# Mutating a nanobody against a bacterial alanine--tRNA ligase-related protein

The target, an alanine--tRNA ligase-related protein from bacteria: NTGMGLERMVSVIQNVPTNFDTDLFVPIIKATESISGETYGKDNVKDTAFKVIADHIRTVAFAVSDGALPSNEGRGYVLRRLLRRAVRYAKTINIHRPFMFDLVPVVAEIMADFYPEVKEKADFIAKVIKTEEERF

The starting nanobody (VHH): DVQLQASGGGSVQAGGSLRLSCVASQNPGVVIVQGWYRQVPGSQRERVALIVASYTLYAGSVEGRFTISRDNAKNSIYLQMNNLKPEDSAVYYCRAYYRRFYWGQGTQVTVSS

The two are predicted to dock like this:
């Protein structure tokens, strides 16, 4: 079943408690503020970029930890599209270089208690994402 | 390669304080994620405190008692541990990400009743 990884990923996200989901967002947003030099909470357009980046890095990190690799087909194509969308939004907060891979360690550390595979594979996940970002 | 050296452990009576230090062997530049973990024999390491950029996160069991801090000039992070309890006894490890994750050597904290 070629779609099994995406279905598992959706199920995992849907089962995350609301207060934990907030804890996952804030550290990623703070890291993105540090990378961009921009501040979350002051501008609706920029805030959208922060939210898209935070959402997409979590989804991509999970998918890569589950065995998906960026490609032109299937779930790999979905990953590629998510990365490209996040990079596109990042331009509105003045990020014009590969950066999504630097958020992987943040995702890995804040989610380790619930999803240890992401922490265990963090270096691999970051490398996969960096390689794909460099192709954009 | 970066090496992390943790120190500052020791024995203390319940209610006492200790300050742990973790020094990086080289200036790692900007380090986005740094933190402290602890482990009792036979258990997994558990996260105690984390710094992500300017954001700090604490385990519930230590919140209000422990404070993580960073001194970039000294390539160091610290864990100030106040009002220590016997259940805080563990080997404490520092951890940091610089292009990949590194662990420090452990430092033993023993809190007696």
């Amino acid at each position: 079943n070629t779609g099994m990884g995406l279905e598992r990923m959706v199920s995992v996200i849907q089962n995350v408690p609301t207060n934990f989901d907030t804890d996952l967002f804030v550290p990623i947003i703070k890291a993105t503020e540090s990378i961009s030099g921009e501040t979350y909470g002051k501008d609706n357009v920029k805030d959208t970029a922060f939210k898209v980046i935070a959402d997409h890095i979590r989804t991509v990190a999970f998918a890569v930890s589950d065995g998906a690799l960026p490609s032109n087909e299937g779930r790999g194509y979905v990953l590629r599209r998510l990365l490209r969308r996040a990079v596109r939004y990042a331009k509105t907060i003045n990020i014009h270089r590969p950066f999504m891979f630097d958020l992987v360690p943040v995702v890995a550390e804040i989610m380790a208690d619930f999803y240890p595979e992401v922490k265990e594979k963090a270096d691999f996940i970051a490398k996969v994402i960096k390689t794909e970002e460099e192709r954009f | 390669d970066v090496q992390l050296q943790a120190s500052g452990g020791g024995s203390v009576q319940a209610g006492g304080s200790l300050r742990l230090s973790c020094v990086a062997s080289q200036n790692p530049g900007v380090v986005i994620v740094q933190g402290w973990y602890r482990q009792v024999p036979g258990s997994q390491r558990e996260r105690v405190a984390l710094i992500v950029a300017s954001y700090t996160l604490y385990a519930g069991s230590v919140e209000g008692r422990f404070t993580i801090s960073r001194d970039n000039a000294k390539n160091s992070i610290y864990l100030q541990m106040n009002n220590l309890k016997p259940e805080d006894s563990a080997v404490y490890y520092c951890r940091a990400y610089y292009r990949r994750f590194y662990w420090g050597q452990g430092t033993q904290v023993t809190v007696s009743s």

Residues are numbered sequentially along each chain, not by an antibody scheme. Nothing here is measured: every structure and every outcome is a computed prediction.

The site is largely helical. Target E109 is surrounded by nanobody V33, Y37, R47, L50, R95 and F101. CDR2 lies against target V26, P27, K30 and A31, while CDR1 reaches target I35 and V106 and shares target P105 with CDR3.

Each variant is built on the parent sequence, the best design so far, and its mutations are kept only if it improves on that parent.

## CDR3 beside target E109

The R95K, F101L mutant is predicted to bind the target less avidly than the parent sequence. Lysine keeps the salt bridge to target E109 but loses arginine's packing against it, and leucine gives up phenylalanine's contacts with target P105 and E109. Nanobody R47 gains a salt bridge to that glutamate, which apparently cannot make up for the lost packing. Either mutation could be responsible.

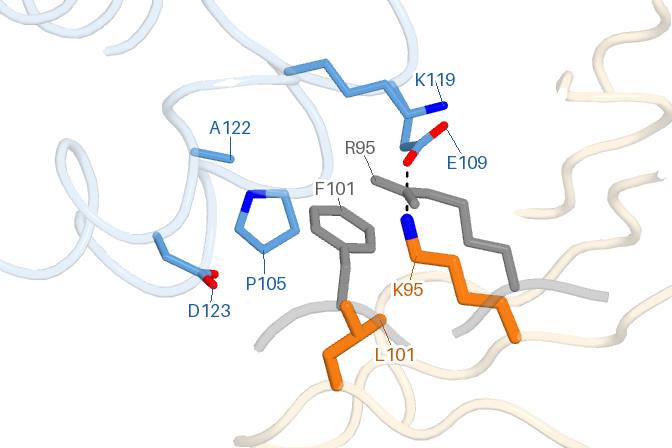
R95K and F101L near target P105 and E109, with old side chains in gray, new ones in orange and target residues in blue. Dashes in these pictures mark polar contacts in a single prediction; the discussion ignores those that don't recur across predictions.

## CDR2 and the helix bearing target K30

When it comes to V31A with S54D, predicted binding gets much better. Nanobody position 31, in CDR1, has no lasting target contact before or after. In CDR2, S54 only grazes target K30, whereas the negatively charged aspartate forms a salt bridge with it. Nanobody Y97 also gains a hydrogen bond to target D102. The new charge pair is a plausible cause, although the mutations are not tested separately. Both enter the parent sequence.

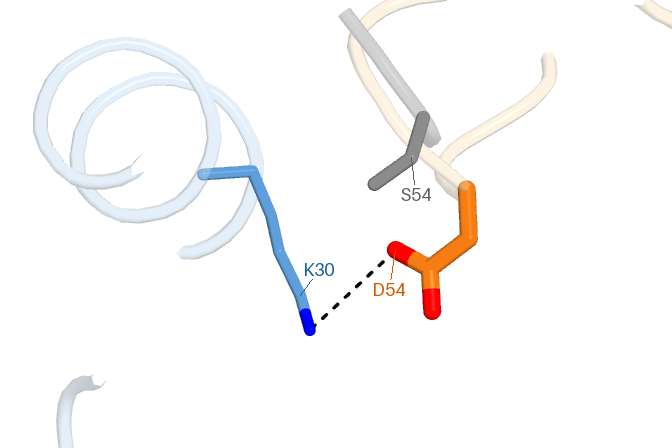
S54D beside target K30.

Once Y55I is made, the modelled interaction is severely undermined. The CDR2 tyrosine rests on target V26 and P27, while isoleucine meets target K30 instead. The nanobody shifts, its D54 loses the salt bridge, and its I32 leaves target I35. Aromatic rings often sit well against proline, and this one may hold the loop in place.

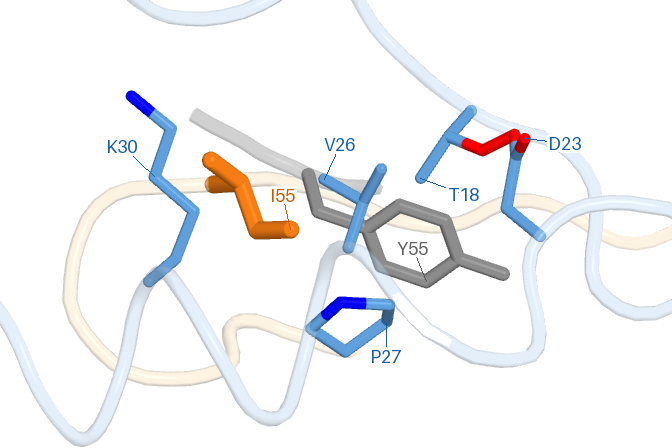
Y55I with target V26, P27 and K30.

Carrying D54P, the complex appears far less stable in the prediction than with the parent sequence. Proline has no charge to pair with target K30, and it also restricts the backbone. Either could matter, but the variant cannot be placed reliably on the target, so there are no new contacts to inspect.

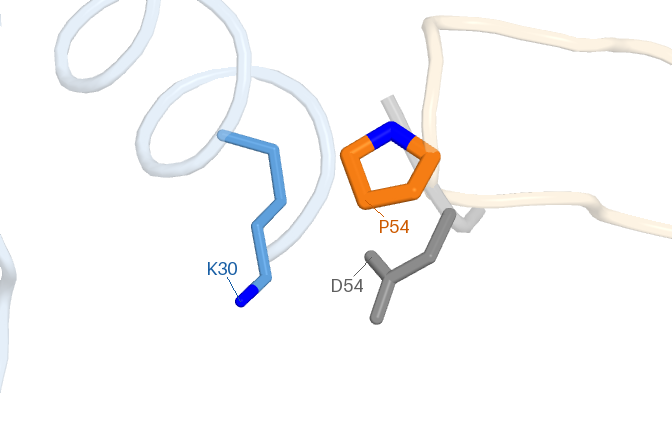
D54P beside target K30.

## CDR3 near target D102

The R99G mutant is expected to bind about as well as the parent sequence, which stays unchanged. Arginine lies against target F101 and forms a salt bridge with target D102, while glycine makes no persistent contact. However, the arginine also sits near the positive charge of target R97, so relief of that repulsion may offset the loss.

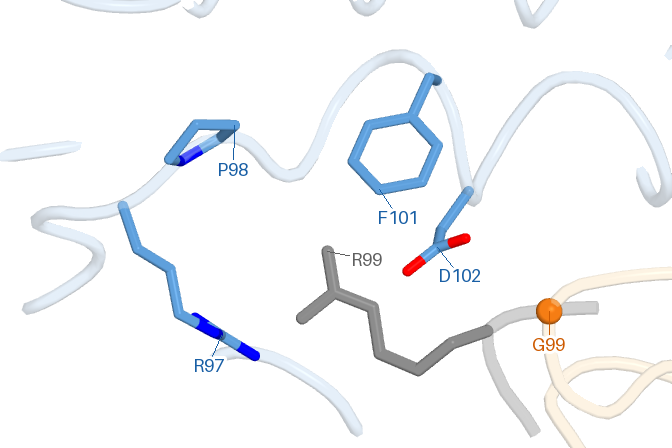
R99G with target R97, F101 and D102.

## The loops around target A31 and V106

With I32F, predicted binding gets much worse. This CDR1 isoleucine touches target I35, and phenylalanine adds target A31 and V106. Meanwhile, nanobody D54 loses its salt bridge and Y97 its hydrogen bond. The bulky ring may nudge the other loops out of position, a reason to check the whole interface even when a mutation gains contacts.

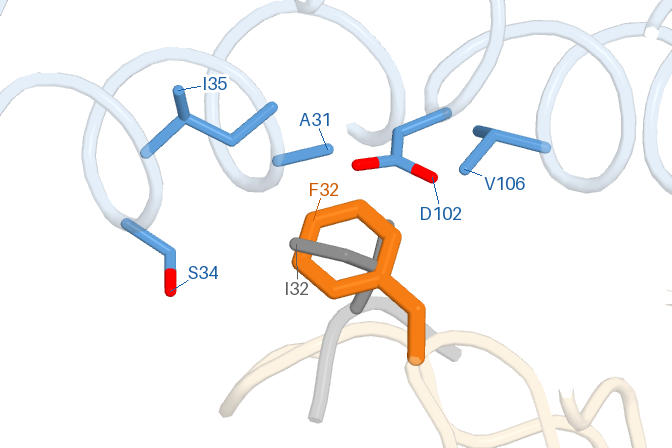
I32F among target A31, I35 and V106.

Once V52I is made, the computed interaction is strengthened. In the parent, this CDR2 valine contacts target A31. Isoleucine keeps that contact and also reaches target K30 and V106. Its extra carbon probably fills spare room while preserving valine's branched shape. V52I joins the parent sequence.

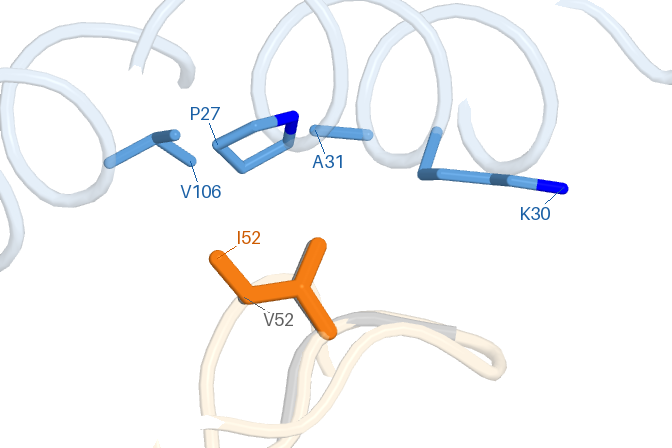
V52I among target K30, A31 and V106.

## CDR2 and CDR3 at the flanks of the site

Carrying Y55V, the modelled complex appears much less stable than the parent's. Like isoleucine, valine trades target V26 and P27 for target K30. Nanobody I52 also loses target A31, and the hydrogen bond from nanobody Y97 disappears. A small, branched hydrophobic side chain seems unable to stand in for this tyrosine.

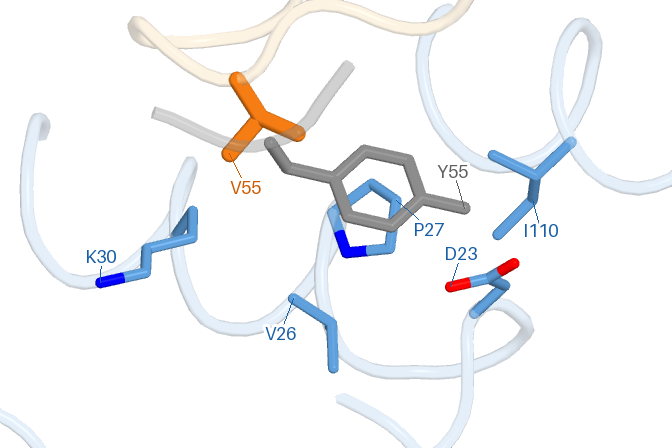
Y55V with target V26, P27 and K30.

The L57I, R99K mutant is predicted to bind less avidly than the parent sequence. Nanobody L57, in CDR2, only brushes target I110, and isoleucine adds just a faint contact with target P27. In CDR3, lysine keeps arginine's charge but loses its packing and salt bridge with target D102, and nanobody Y97 loses its hydrogen bond there too. Since R99G is tolerated, the missing arginine contacts alone are an incomplete explanation, and neither mutation can be singled out.

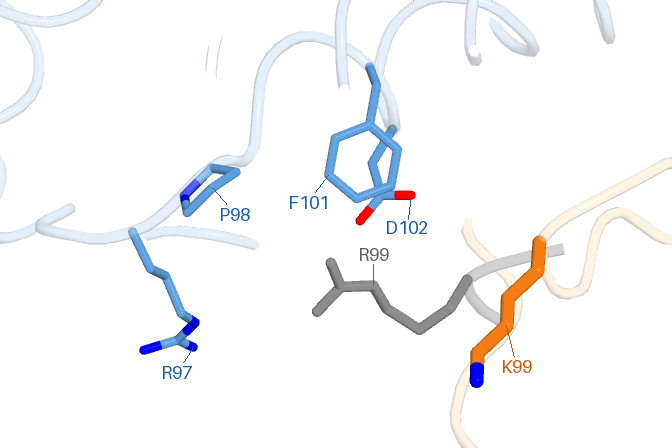
R99K with target R97, F101 and D102.

## CDR1 and CDR2 over target V106

Now, when it comes to V33L, predicted binding gets better. The CDR1 valine sits against target P105 and V106, whereas leucine spans target V106 and E109. Nanobody R99 also gains a hydrogen bond to the backbone of target P98. The longer side chain may fit better along the glutamate's nonpolar stem. V33L is carried into the parent sequence.

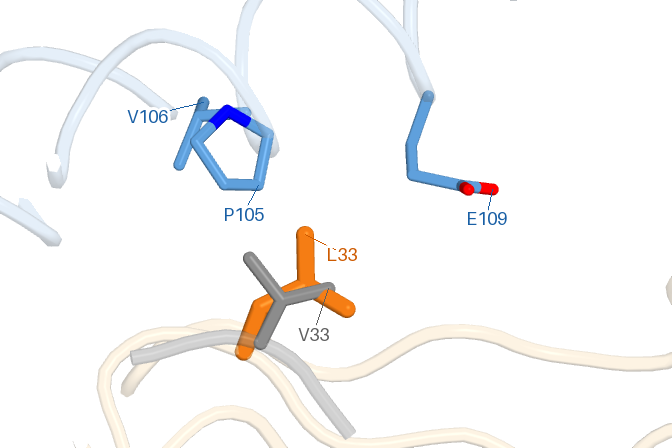
V33L with target P105, V106 and E109.

Once I52W is made, the predicted interaction is greatly weakened. Isoleucine nestles among target K30, A31 and V106, but no trustworthy binding arrangement emerges for tryptophan. Taken with V52I, this suggests a space that accepts one more carbon than valine but not a double ring.

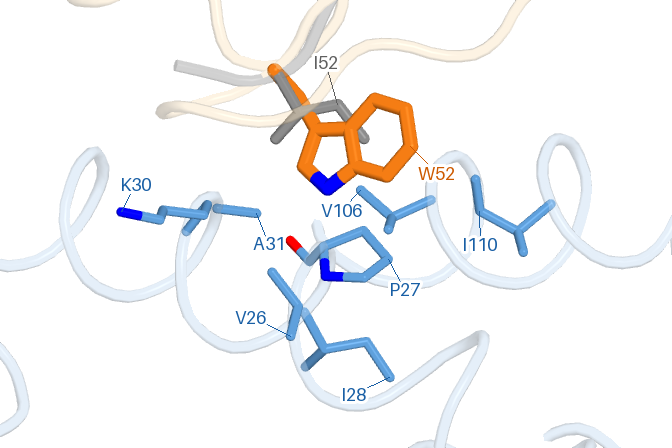
I52W laid onto the parent's pose, with target K30, A31 and V106.

## CDR3 across target D102 and P105

Carrying Y97N, the computed complex appears far less stable than the parent's. Tyrosine lies across target D102 and P105 and hydrogen bonds to the aspartate. Asparagine retains only the proline contact, and nanobody R99 loses its bond to target P98. Although polar, asparagine is probably too short to do both of tyrosine's jobs.

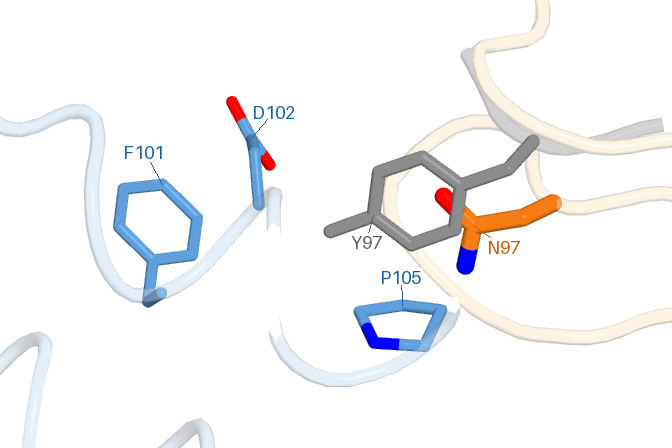
Y97N with target D102 and P105.

The Y97G mutant is expected to bind far less avidly than the parent sequence. Without a side chain, the position keeps no stable contact with target D102 or P105. Nanobody L33 also loses target V106, and nanobody I52 moves from target K30 and A31 to target P27. The tyrosine may therefore help seat the neighbouring loops.

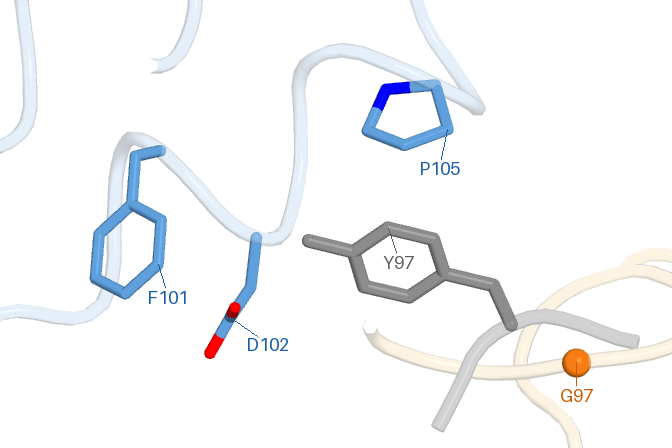
Y97G with target D102 and P105.

## Around target E109 and I110

With L33V and L50N together, predicted binding gets much worse. Both nanobody leucines press against target E109 in the parent. Valine returns to target P105 and V106, and the CDR2 asparagine hardly reaches the glutamate. Undoing V33L probably accounts for some of the decline, but the share due to L50N is not isolated.

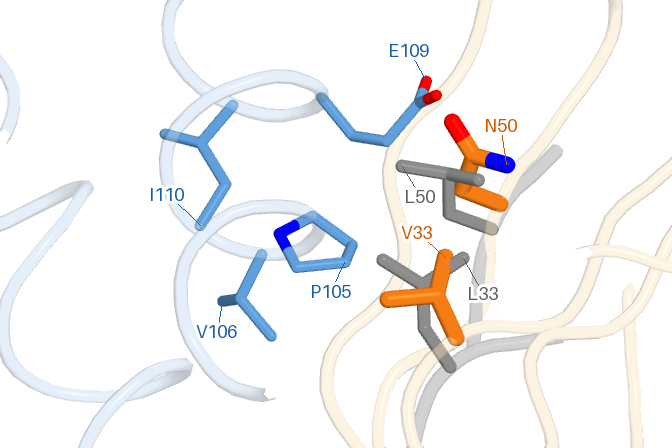
L33V and L50N with target P105, V106 and E109.

Once L57Q is made, the modelled interaction is essentially preserved, and the parent sequence is retained. Leucine and glutamine both merely skim target I110, which may explain why a polar side chain is acceptable here. Nanobody L50 loses its packing against target E109 without evident cost.

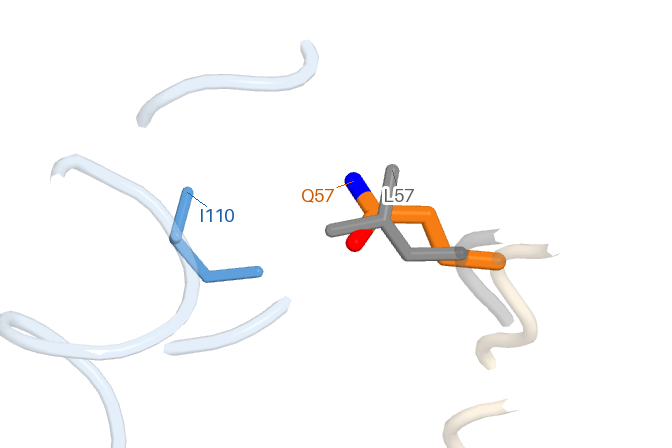
L57Q beside target I110.

## The CDR3 contact with target D102

Carrying Y97L, the predicted complex appears much less stable than the parent's. Leucine still covers target P105 but loses both the packing and the hydrogen bond with target D102. Nanobody R99 also loses its bond to target P98 and its packing on target D102. Hydrophobic bulk alone seems no substitute for a ring tipped with a hydroxyl.

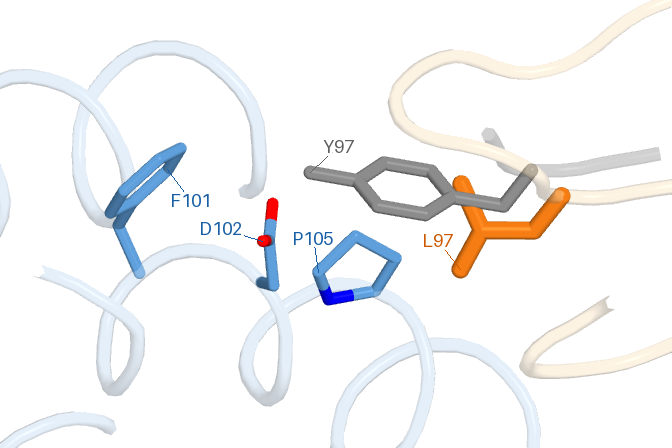
Y97L with target D102 and P105.

## The whole interface

The best design carries V31A, V33L, V52I and S54D, and is predicted to bind far better than the starting nanobody, with a confidently modelled interface.

Its sequence: DVQLQASGGGSVQAGGSLRLSCVASQNPGVAILQGWYRQVPGSQRERVALIIADYTLYAGSVEGRFTISRDNAKNSIYLQMNNLKPEDSAVYYCRAYYRRFYWGQGTQVTVSS

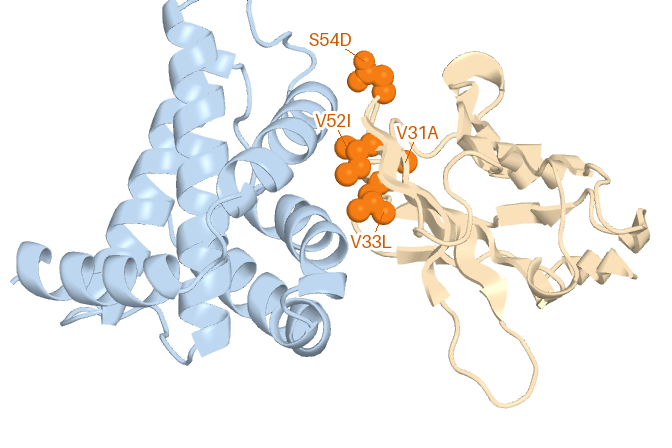
The final complex, with the target in pale blue, the nanobody in pale orange, and the side chains from V31A, V33L, V52I and S54D as orange spheres.

The predictions favor a binder with two tyrosines: Y55 against target V26 and P27, and Y97 across target P105 and D102. Between them, they favor medium-sized aliphatic side chains, with nanobody L33 and I52 sharing target V106. Aspartate at nanobody position 54 appears to suit target K30, though its gain comes together with V31A. In the best design, target E109 is held by salt bridges from nanobody R47 and R95, a hydrogen bond from nanobody Y37, and packing from nanobody L33 and L50.

On the nanobody, the predictions argue against large aromatics at 32 and 52, proline at 54, and smaller replacements for either tyrosine. They also disfavor the pairs R95K with F101L, L33V with L50N, and L57I with R99K, although L57Q and R99G are each tolerated. Overall, they favor keeping the aromatic contacts, complementing the target's charges and filling hydrophobic space about one carbon at a time.